Designing a minibinder against Fictibacillus DinB

The surface that this two-helix minibinder covers on the damage-inducible protein DinB from Fictibacillus is a long helix and the segments on either side of it. It mixes nonpolar and aromatic side chains with histidines and acidic residues.

Target sequence: MNRITPILRQLEVANRSILNLIDSMEASDLDISLGQNKRNVRELLTHISSIYKADVLIMNETGQKEIEKFYSGHDPQTSGQIKERLTSNFEYLKDSIRHYREEDWLVVTTSWWGVSYSRYEWMLEILAHTYHHRGQLHTALSMNGKDLAVPLFE

Starting binder: RPRRPLTERQKAEMRETLRFLADLYRRHGPPSASPAFRRYLKRWLQEQLAEYAEYGVDDPEIRALVR

Computed backbone of the complex, before any changes:
Amino acid sequence: MNRITPILRQLEVANRSILNLIDSMEASDLDISLGQNKRNVRELLTHISSIYKADVLIMNETGQKEIEKFYSGHDPQTSGQIKERLTSNFEYLKDSIRHYREEDWLVVTTSWWGVSYSRYEWMLEILAHTYHHRGQLHTALSMNGKDLAVPLFE
Amino acid sequence: RPRRPLTERQKAEMRETLRFLADLYRRHGPPSASPAFRRYLKRWLQEQLAEYAEYGVDDPEIRALVR
Repeated sequence: MNRITPILRQLEVANRSILNLIDSMEASDLDISLGQNKRNVRELLTHISSIYKADVLIMNETGQKEIEKFYSGHDPQTSGQIKERLTSNFEYLKDSIRHYREEDWLVVTTSWWGVSYSRYEWMLEILAHTYHHRGQLHTALSMNGKDLAVPLFE
Repeated sequence: RPRRPLTERQKAEMRETLRFLADLYRRHGPPSASPAFRRYLKRWLQEQLAEYAEYGVDDPEIRALVR
């Protein structure tokens, strides 16, 4: 039994709902603020779009310099660019783990700042991280009068 | 600008988000989870609770879970 299949299914739900939220938003919604000294919606979606690839790189013990280089690329500015990044980075995550067997999930890897998780725990980290930020996105839209009627759970 | 009241659908989605994160924490708590990972899941759940409480959405059972 492949223990990762339920995690991937829940990540697919999150990714699909985020894409649907983007499709239902007005372009000006990207400028909605999450609060003083906080991200706006564009910045939050940019961060969400990087989670899958960034956290897989971290799981694979990528160093600080290389992670910072990944983050220093051109930020997406439009809904279309954000959607493209979400899609390509989710495919990157799926491709990165495609060959893993049961024993590979038990391997412990260590982030450049010294945190050690099994690869399975890193996948749960990605899942929790994505769902937390989707919650923030939903809150930001909700508090600004946007009830887009996109189901977050299937 | 004045904030609009949350609809029941919006509150339901927020409650379901809390339940999702709480279920992850419950399933991956002691005894087999690494202490660092367990603290990570707890932190996200605590942050979500705190954020939602500002908007009138709370879950006393989940709050007790991460106390």

All structures and binding effects here are computed, not measured. Each mutant is made from, and compared with, the current lead, initially the starting binder. Substitutions are always in the binder, and three-letter names denote target residues unless marked as the binder's.

Does changing phenylalanine 20 to leucine, alanine 36 to arginine and tyrosine 52 to phenylalanine leave binding intact? The phenylalanine, in helix 1, nestles among Gln10, Leu127, Tyr131 and Phe153. In helix 2, the alanine grazes Tyr117, and the tyrosine Gly135 and Thr139.

Prediction: No, it severely impairs binding. The binder cannot be placed reliably, so its contacts are unknown. Losing the well-surrounded ring is a plausible cause, though no substitution is isolated.

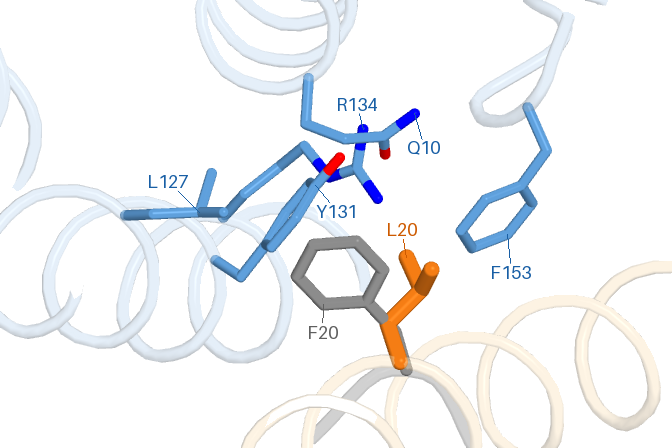
Phenylalanine 20 to leucine near Leu127, Tyr131 and Phe153, with the old side chain gray, the new orange and target residues blue. Only one of the repeated predictions is pictured each time, with dashes for its possible hydrogen bonds; only those that persist from model to model count as bonds in the text.

Is the glutamate 16 to arginine mutant a stronger binder than the current lead? This helix 1 glutamate rests against Phe153.

Prediction: Yes, stronger, and it becomes the lead. Arginine keeps that contact, perhaps suiting the ring better through its positive charge. Nearby, the binder trades contacts with Asp147 for others with Ser142, Gly145 and the Lys146 backbone.

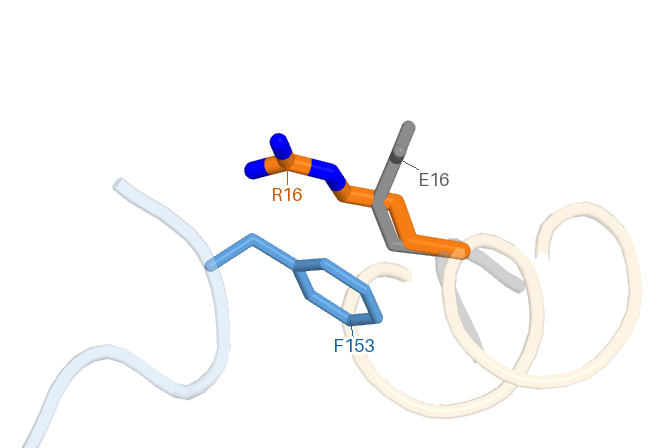
Glutamate 16 to arginine beside Phe153.

Does changing leucine 24 to isoleucine raise, lower or preserve binding? This helix 1 leucine lies against Leu127 and Ala128.

Prediction: It lowers it. Both contacts remain, but the binder loses hydrogen bonds to the Lys146 and Leu152 backbones. Isoleucine branches closer to the main chain and may shift how this lead sits.

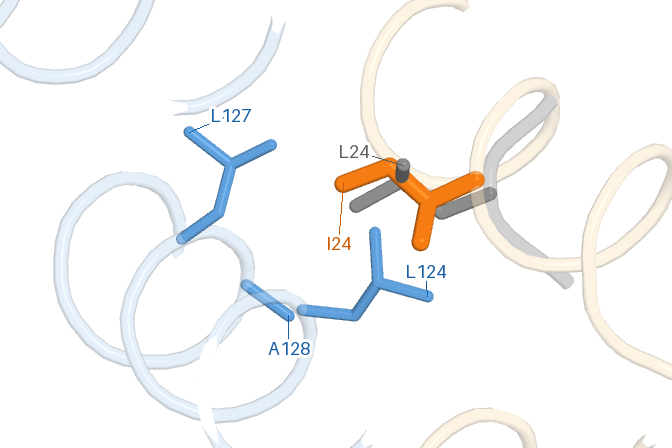
Leucine 24 to isoleucine near Leu127 and Ala128.

Does binding survive changing glutamate 13 to asparagine and leucine 21 to valine, both in helix 1? The glutamate hydrogen-bonds to the Leu152 backbone, and the leucine touches Ala128.

Prediction: No, binding is impaired. Asparagine bonds to His138 instead, while valine has no lasting contact and may be too short to reach Ala128.

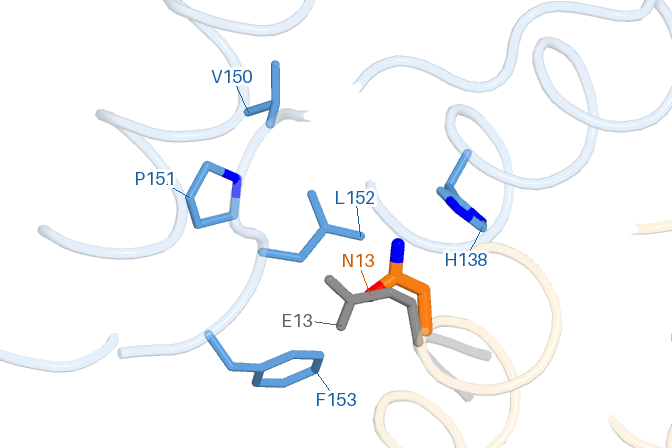
Glutamate 13 to asparagine near His138 and Leu152.

Does changing methionine 14 to isoleucine, leucine 21 to phenylalanine and histidine 28 to glutamine make a stronger binder? Along helix 1, the methionine brushes His138 and Thr139, the leucine meets Ala128, and the histidine meets Tyr120 and Leu124.

Prediction: No, weaker. Phenylalanine adds Leu127 and Tyr131, but isoleucine only skims Thr139 and glutamine disengages. The losses, which extend to Ser142 and Lys146, may outweigh the extra packing.

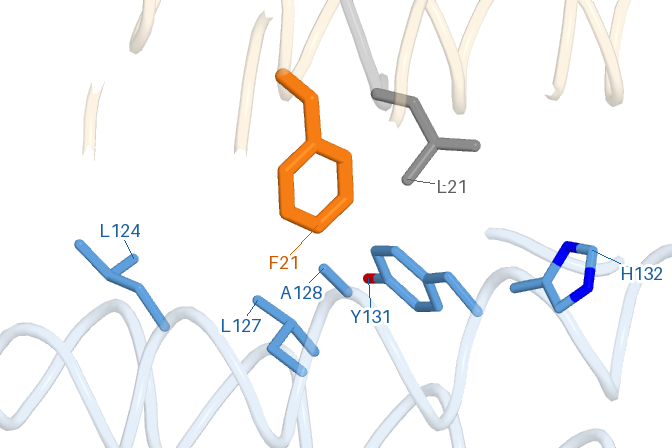
Leucine 21 to phenylalanine near Leu127, Ala128 and Tyr131.

Is binding raised, lowered or preserved by changing phenylalanine 20 to serine, leucine 21 to phenylalanine and tyrosine 55 to phenylalanine? The first two cover the patch around Leu127 and Ala128, while the helix 2 tyrosine covers Thr139 and Met143.

Prediction: It is greatly lowered. Serine keeps only Phe153 of four partners. The new ring at 21 reaches Tyr131 and His132, and position 55 holds its contacts. Both large setbacks so far remove the binder's Phe20, suggesting that it is an anchor.

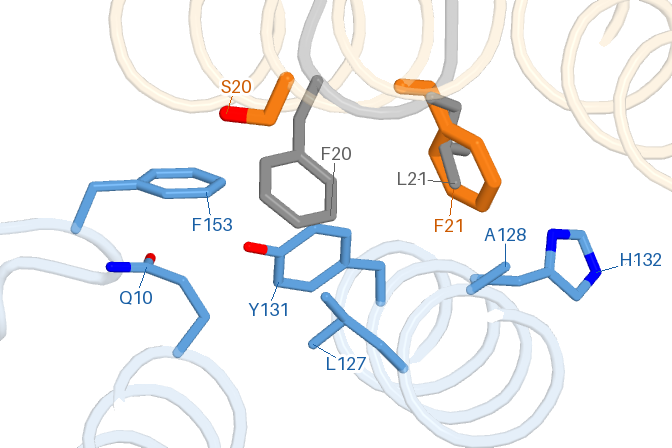
Phenylalanine 20 to serine and leucine 21 to phenylalanine near Ala128, Tyr131 and Phe153.

Does changing leucine 6 to tyrosine and glutamine 48 to methionine leave binding intact? The leucine, in the opening loop, touches Ser142 and Met143, and the helix 2 glutamine hydrogen-bonds to His132.

Prediction: No, it impairs binding. Both positions keep their neighbors, but the bond to His132 disappears, as does one from the binder's Glu51 to Gln136. These polar losses may be responsible.

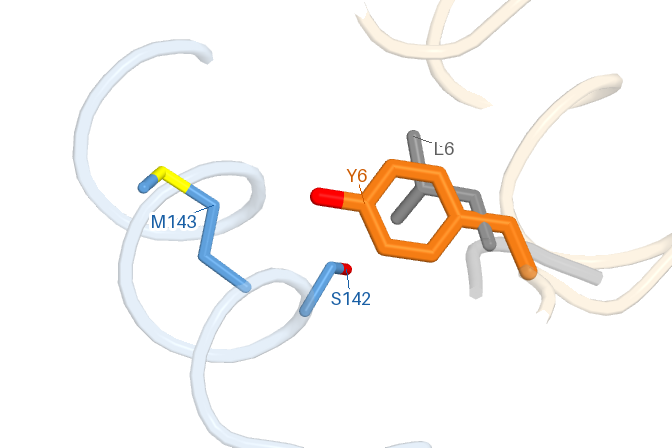
Leucine 6 to tyrosine beside Ser142 and Met143.

Is the arginine 4 to lysine mutant a stronger binder? This loop arginine touches Gly145 and pairs backbone to backbone with Met143.

Prediction: No, equivalent, so the lead stays. Lysine keeps the charge and the Gly145 contact, and the lost hydrogen bond seems to matter little.

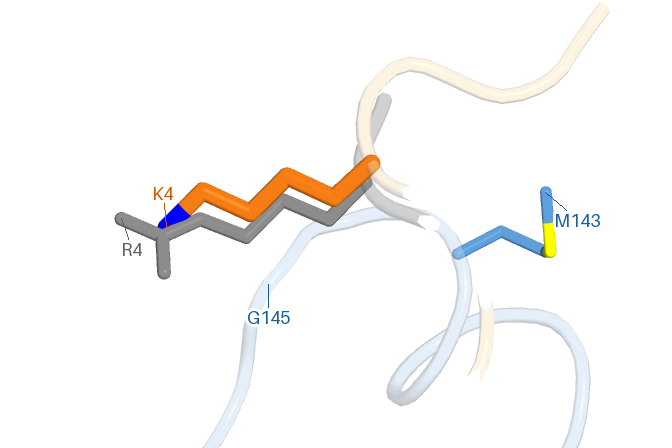
Arginine 4 to lysine near Met143 and Gly145.

Does changing arginine 16 to lysine and phenylalanine 37 to leucine raise, lower or preserve binding? The arginine meets Phe153, and the helix 2 phenylalanine sits among Tyr117, Glu121, Leu124 and Glu125.

Prediction: It preserves it, and neither substitution is kept. Lysine still offers Phe153 a positive side chain, and leucine gives up only Glu125, apparently supplying enough nonpolar bulk.

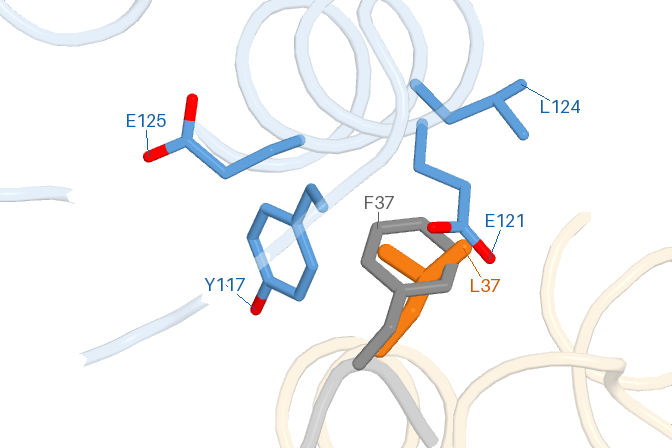
Phenylalanine 37 to leucine near Tyr117, Glu121, Leu124 and Glu125.

Does binding survive changing glutamate 13 to lysine and tyrosine 55 to phenylalanine? The glutamate bonds to the Leu152 backbone, and the tyrosine lies on Thr139 and Met143.

Prediction: Yes, essentially untouched, and the lead stays. Lysine bonds to the Leu148 and Val150 backbones instead, which may explain why reversing the charge is tolerated. Phenylalanine keeps both contacts without the hydroxyl.

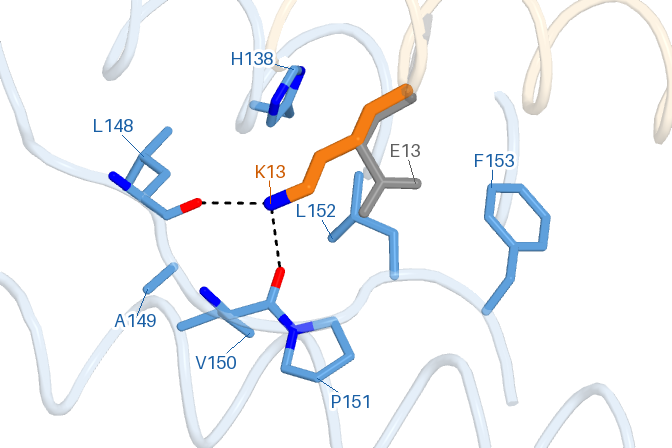
Glutamate 13 to lysine near Leu148, Val150 and Leu152.

Does changing tryptophan 44 to isoleucine, glutamate 47 to aspartate and tyrosine 55 to phenylalanine make a stronger binder? Along helix 2, the tryptophan spans Ala128, His129 and His132, the glutamate meets His132, and the tyrosine meets Thr139 and Met143.

Prediction: Yes, stronger, and all three enter the lead. Isoleucine retains only His132, aspartate hardly reaches it, and phenylalanine keeps its partners, while the binder regains its links to Asp147. Smaller side chains may let it settle better, but the local contacts do not explain the gain.

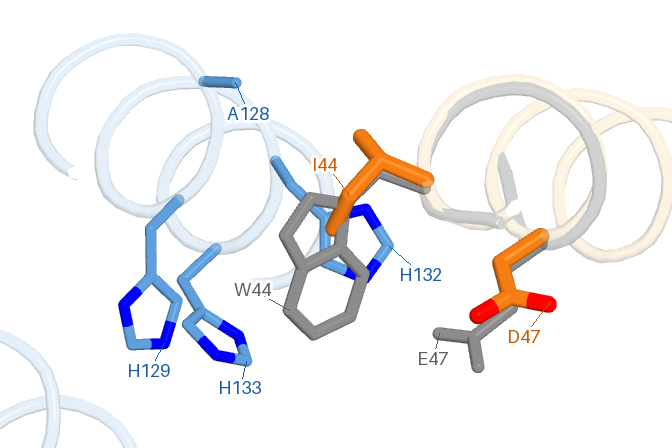
Tryptophan 44 to isoleucine and glutamate 47 to aspartate near Ala128, His129 and His132.

In this new lead, does changing arginine 4 to lysine raise, lower or preserve binding? The arginine now leans on Met143 and Gly145.

Prediction: It preserves it, and arginine stays. Lysine makes no persistent contact, suggesting that this loop position contributes little.

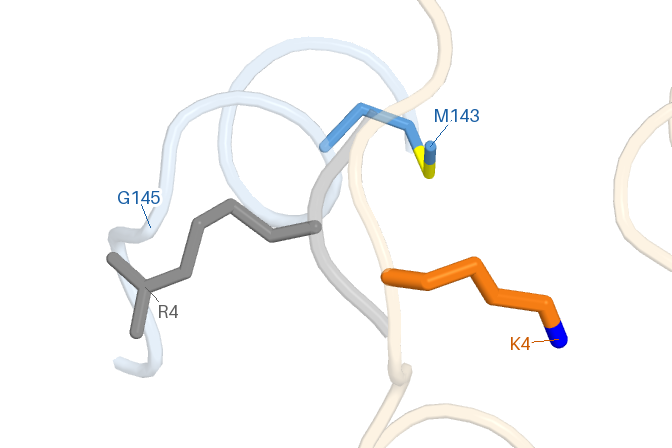
Arginine 4 to lysine with Met143 and Gly145.

Does changing arginine 3 to leucine and histidine 28 to glutamate leave binding intact? The loop arginine touches Met143, and the histidine touches Tyr120 and Leu124.

Prediction: Yes, essentially untouched, and neither is kept. Leucine holds Met143 and glutamate holds Leu124, so the lost Tyr120 contact looks dispensable.

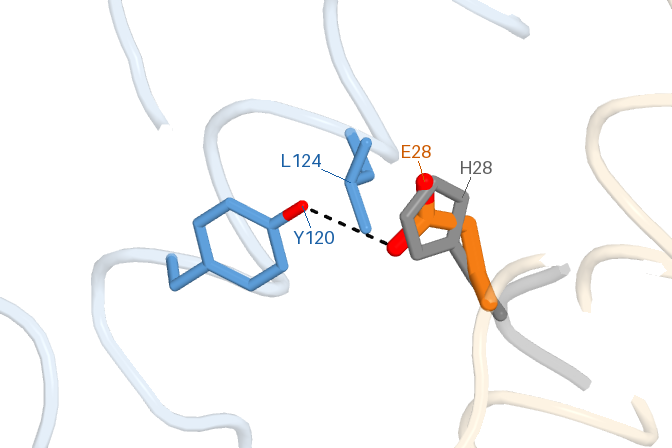
Histidine 28 to glutamate near Tyr120 and Leu124.

Is a mutant with glutamate 13 to asparagine and tyrosine 40 to glutamate a stronger binder? The original glutamate bonds to the Leu152 backbone, and the helix 2 tyrosine rests on Glu125.

Prediction: No, equivalent, so the lead stays. Asparagine bonds to His138. The new glutamate bonds to His129, possibly offsetting repulsion from nearby Glu125.

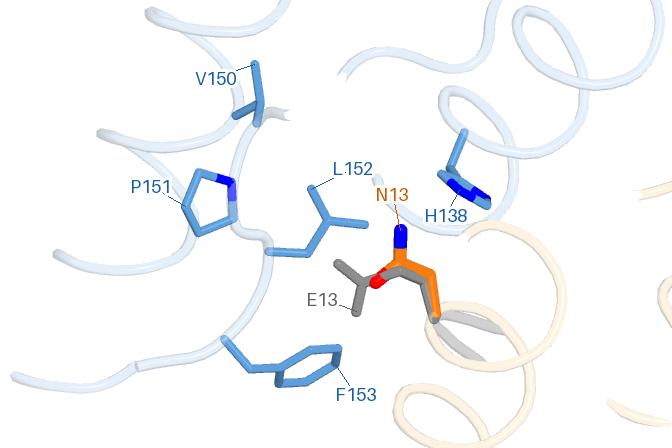
Glutamate 13 to asparagine beside His138 and Leu152.

Is binding raised, lowered or preserved by changing arginine 3 to leucine, leucine 24 to isoleucine and valine 57 to leucine? The arginine meets Met143, the original leucine meets Leu127 and Ala128, and the loop valine has no regular target partner.

Prediction: It is preserved, with the same contacts and no change of lead. The earlier cost of isoleucine at 24 therefore seems to depend on the rest of the sequence.

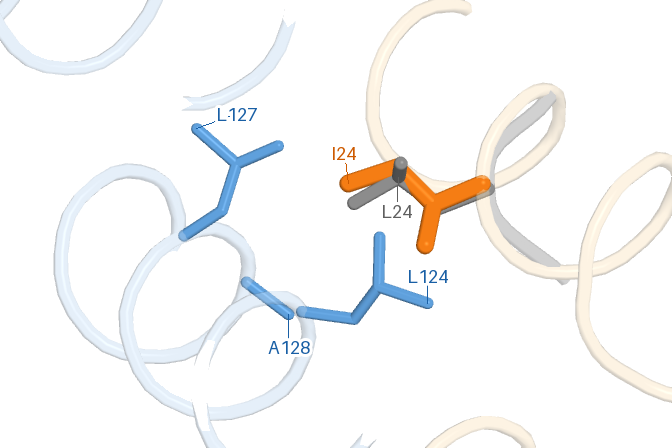
Leucine 24 to isoleucine near Leu124, Leu127 and Ala128.

Does changing only glutamate 13 to asparagine leave binding intact? The glutamate still bonds to the Leu152 backbone.

Prediction: Yes, essentially untouched, and glutamate stays. Asparagine touches Leu152 and bonds to His138, apparently an even trade. This points to valine at 21 as the earlier problem, although that was in another lead.

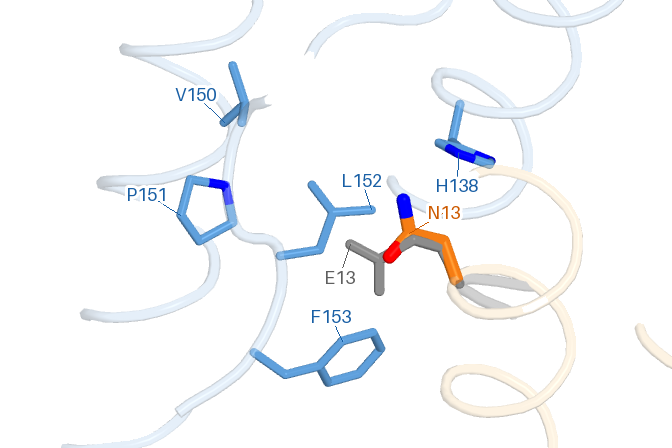
Glutamate 13 to asparagine with His138, Leu152 and Phe153.

Does changing serine 34 to asparagine and glutamate 51 to phenylalanine make a stronger binder? The serine, in the loop between the helices, bonds through its backbone to Glu121, and the helix 2 glutamate bonds to Gln136.

Prediction: Yes, stronger, and both enter the lead. Asparagine bonds to Glu121 and the Ser116 backbone. Phenylalanine fits among Leu34, Lys38, Gln136 and Thr139, and the binder's Glu54 gains a salt bridge to Lys38. Either substitution could help by widening the interface.

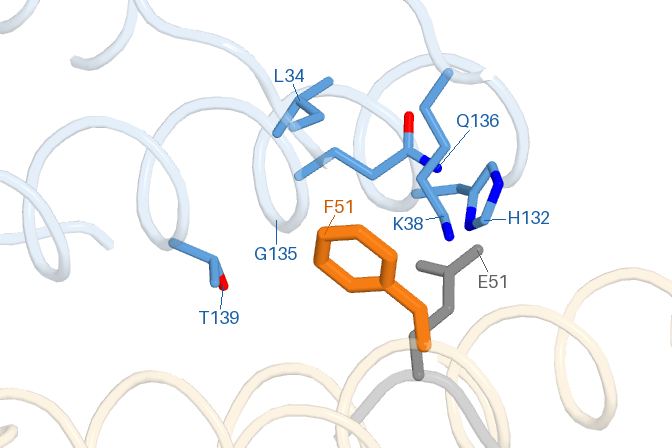
Glutamate 51 to phenylalanine near Leu34, Lys38, Gln136 and Thr139.

Does changing phenylalanine 37 to tryptophan and tyrosine 52 to tryptophan raise, lower or preserve binding? The phenylalanine contacts Tyr117, Glu121, Leu124 and Glu125, while the tyrosine grazes Gly135 and Thr139.

Prediction: It lowers it sharply. Position 52 gains a hydrogen bond to Thr139, but position 37 loses both glutamates, and bonds to the Glu125 and Lys146 backbones vanish. One or both larger rings may crowd the interface.

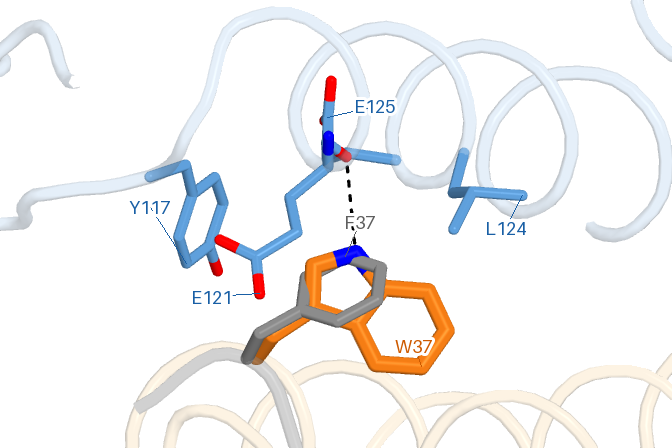
Phenylalanine 37 to tryptophan near Tyr117, Glu121, Leu124 and Glu125.

The best design overall carries glutamate 16 to arginine, serine 34 to asparagine, tryptophan 44 to isoleucine, glutamate 47 to aspartate, glutamate 51 to phenylalanine and tyrosine 55 to phenylalanine. Its interface is confidently modelled, and its predicted binding is far better than the starting binder's.

Final binder: RPRRPLTERQKAEMRRTLRFLADLYRRHGPPSANPAFRRYLKRILQDQLAFYAEFGVDDPEIRALVR

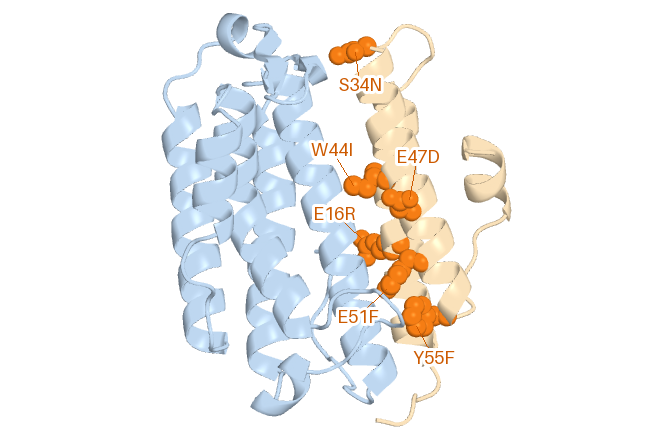
The final complex, with the target pale blue, the binder pale orange and the substituted side chains as orange spheres.

The predictions favor a binder that lays well-fitted nonpolar side chains along the target helix. The likely anchor is the binder's Phe20, against Leu127, Tyr131 and Phe153, supported by leucines at 21 and 24, phenylalanine or leucine at 37, and a ring at 55. They also favor a positive residue at 16 beside Phe153 and, probably, a hydrogen-bonding glutamine at 48 facing His132. Isoleucine at 44 and aspartate at 47 are supported only as part of a group, as are asparagine at 34 and phenylalanine at 51. Binder positions 3, 4 and 13 tolerate some variety. The predictions argue against removing the ring at 20, shortening the side chain at 21, or placing tryptophans at both 37 and 52.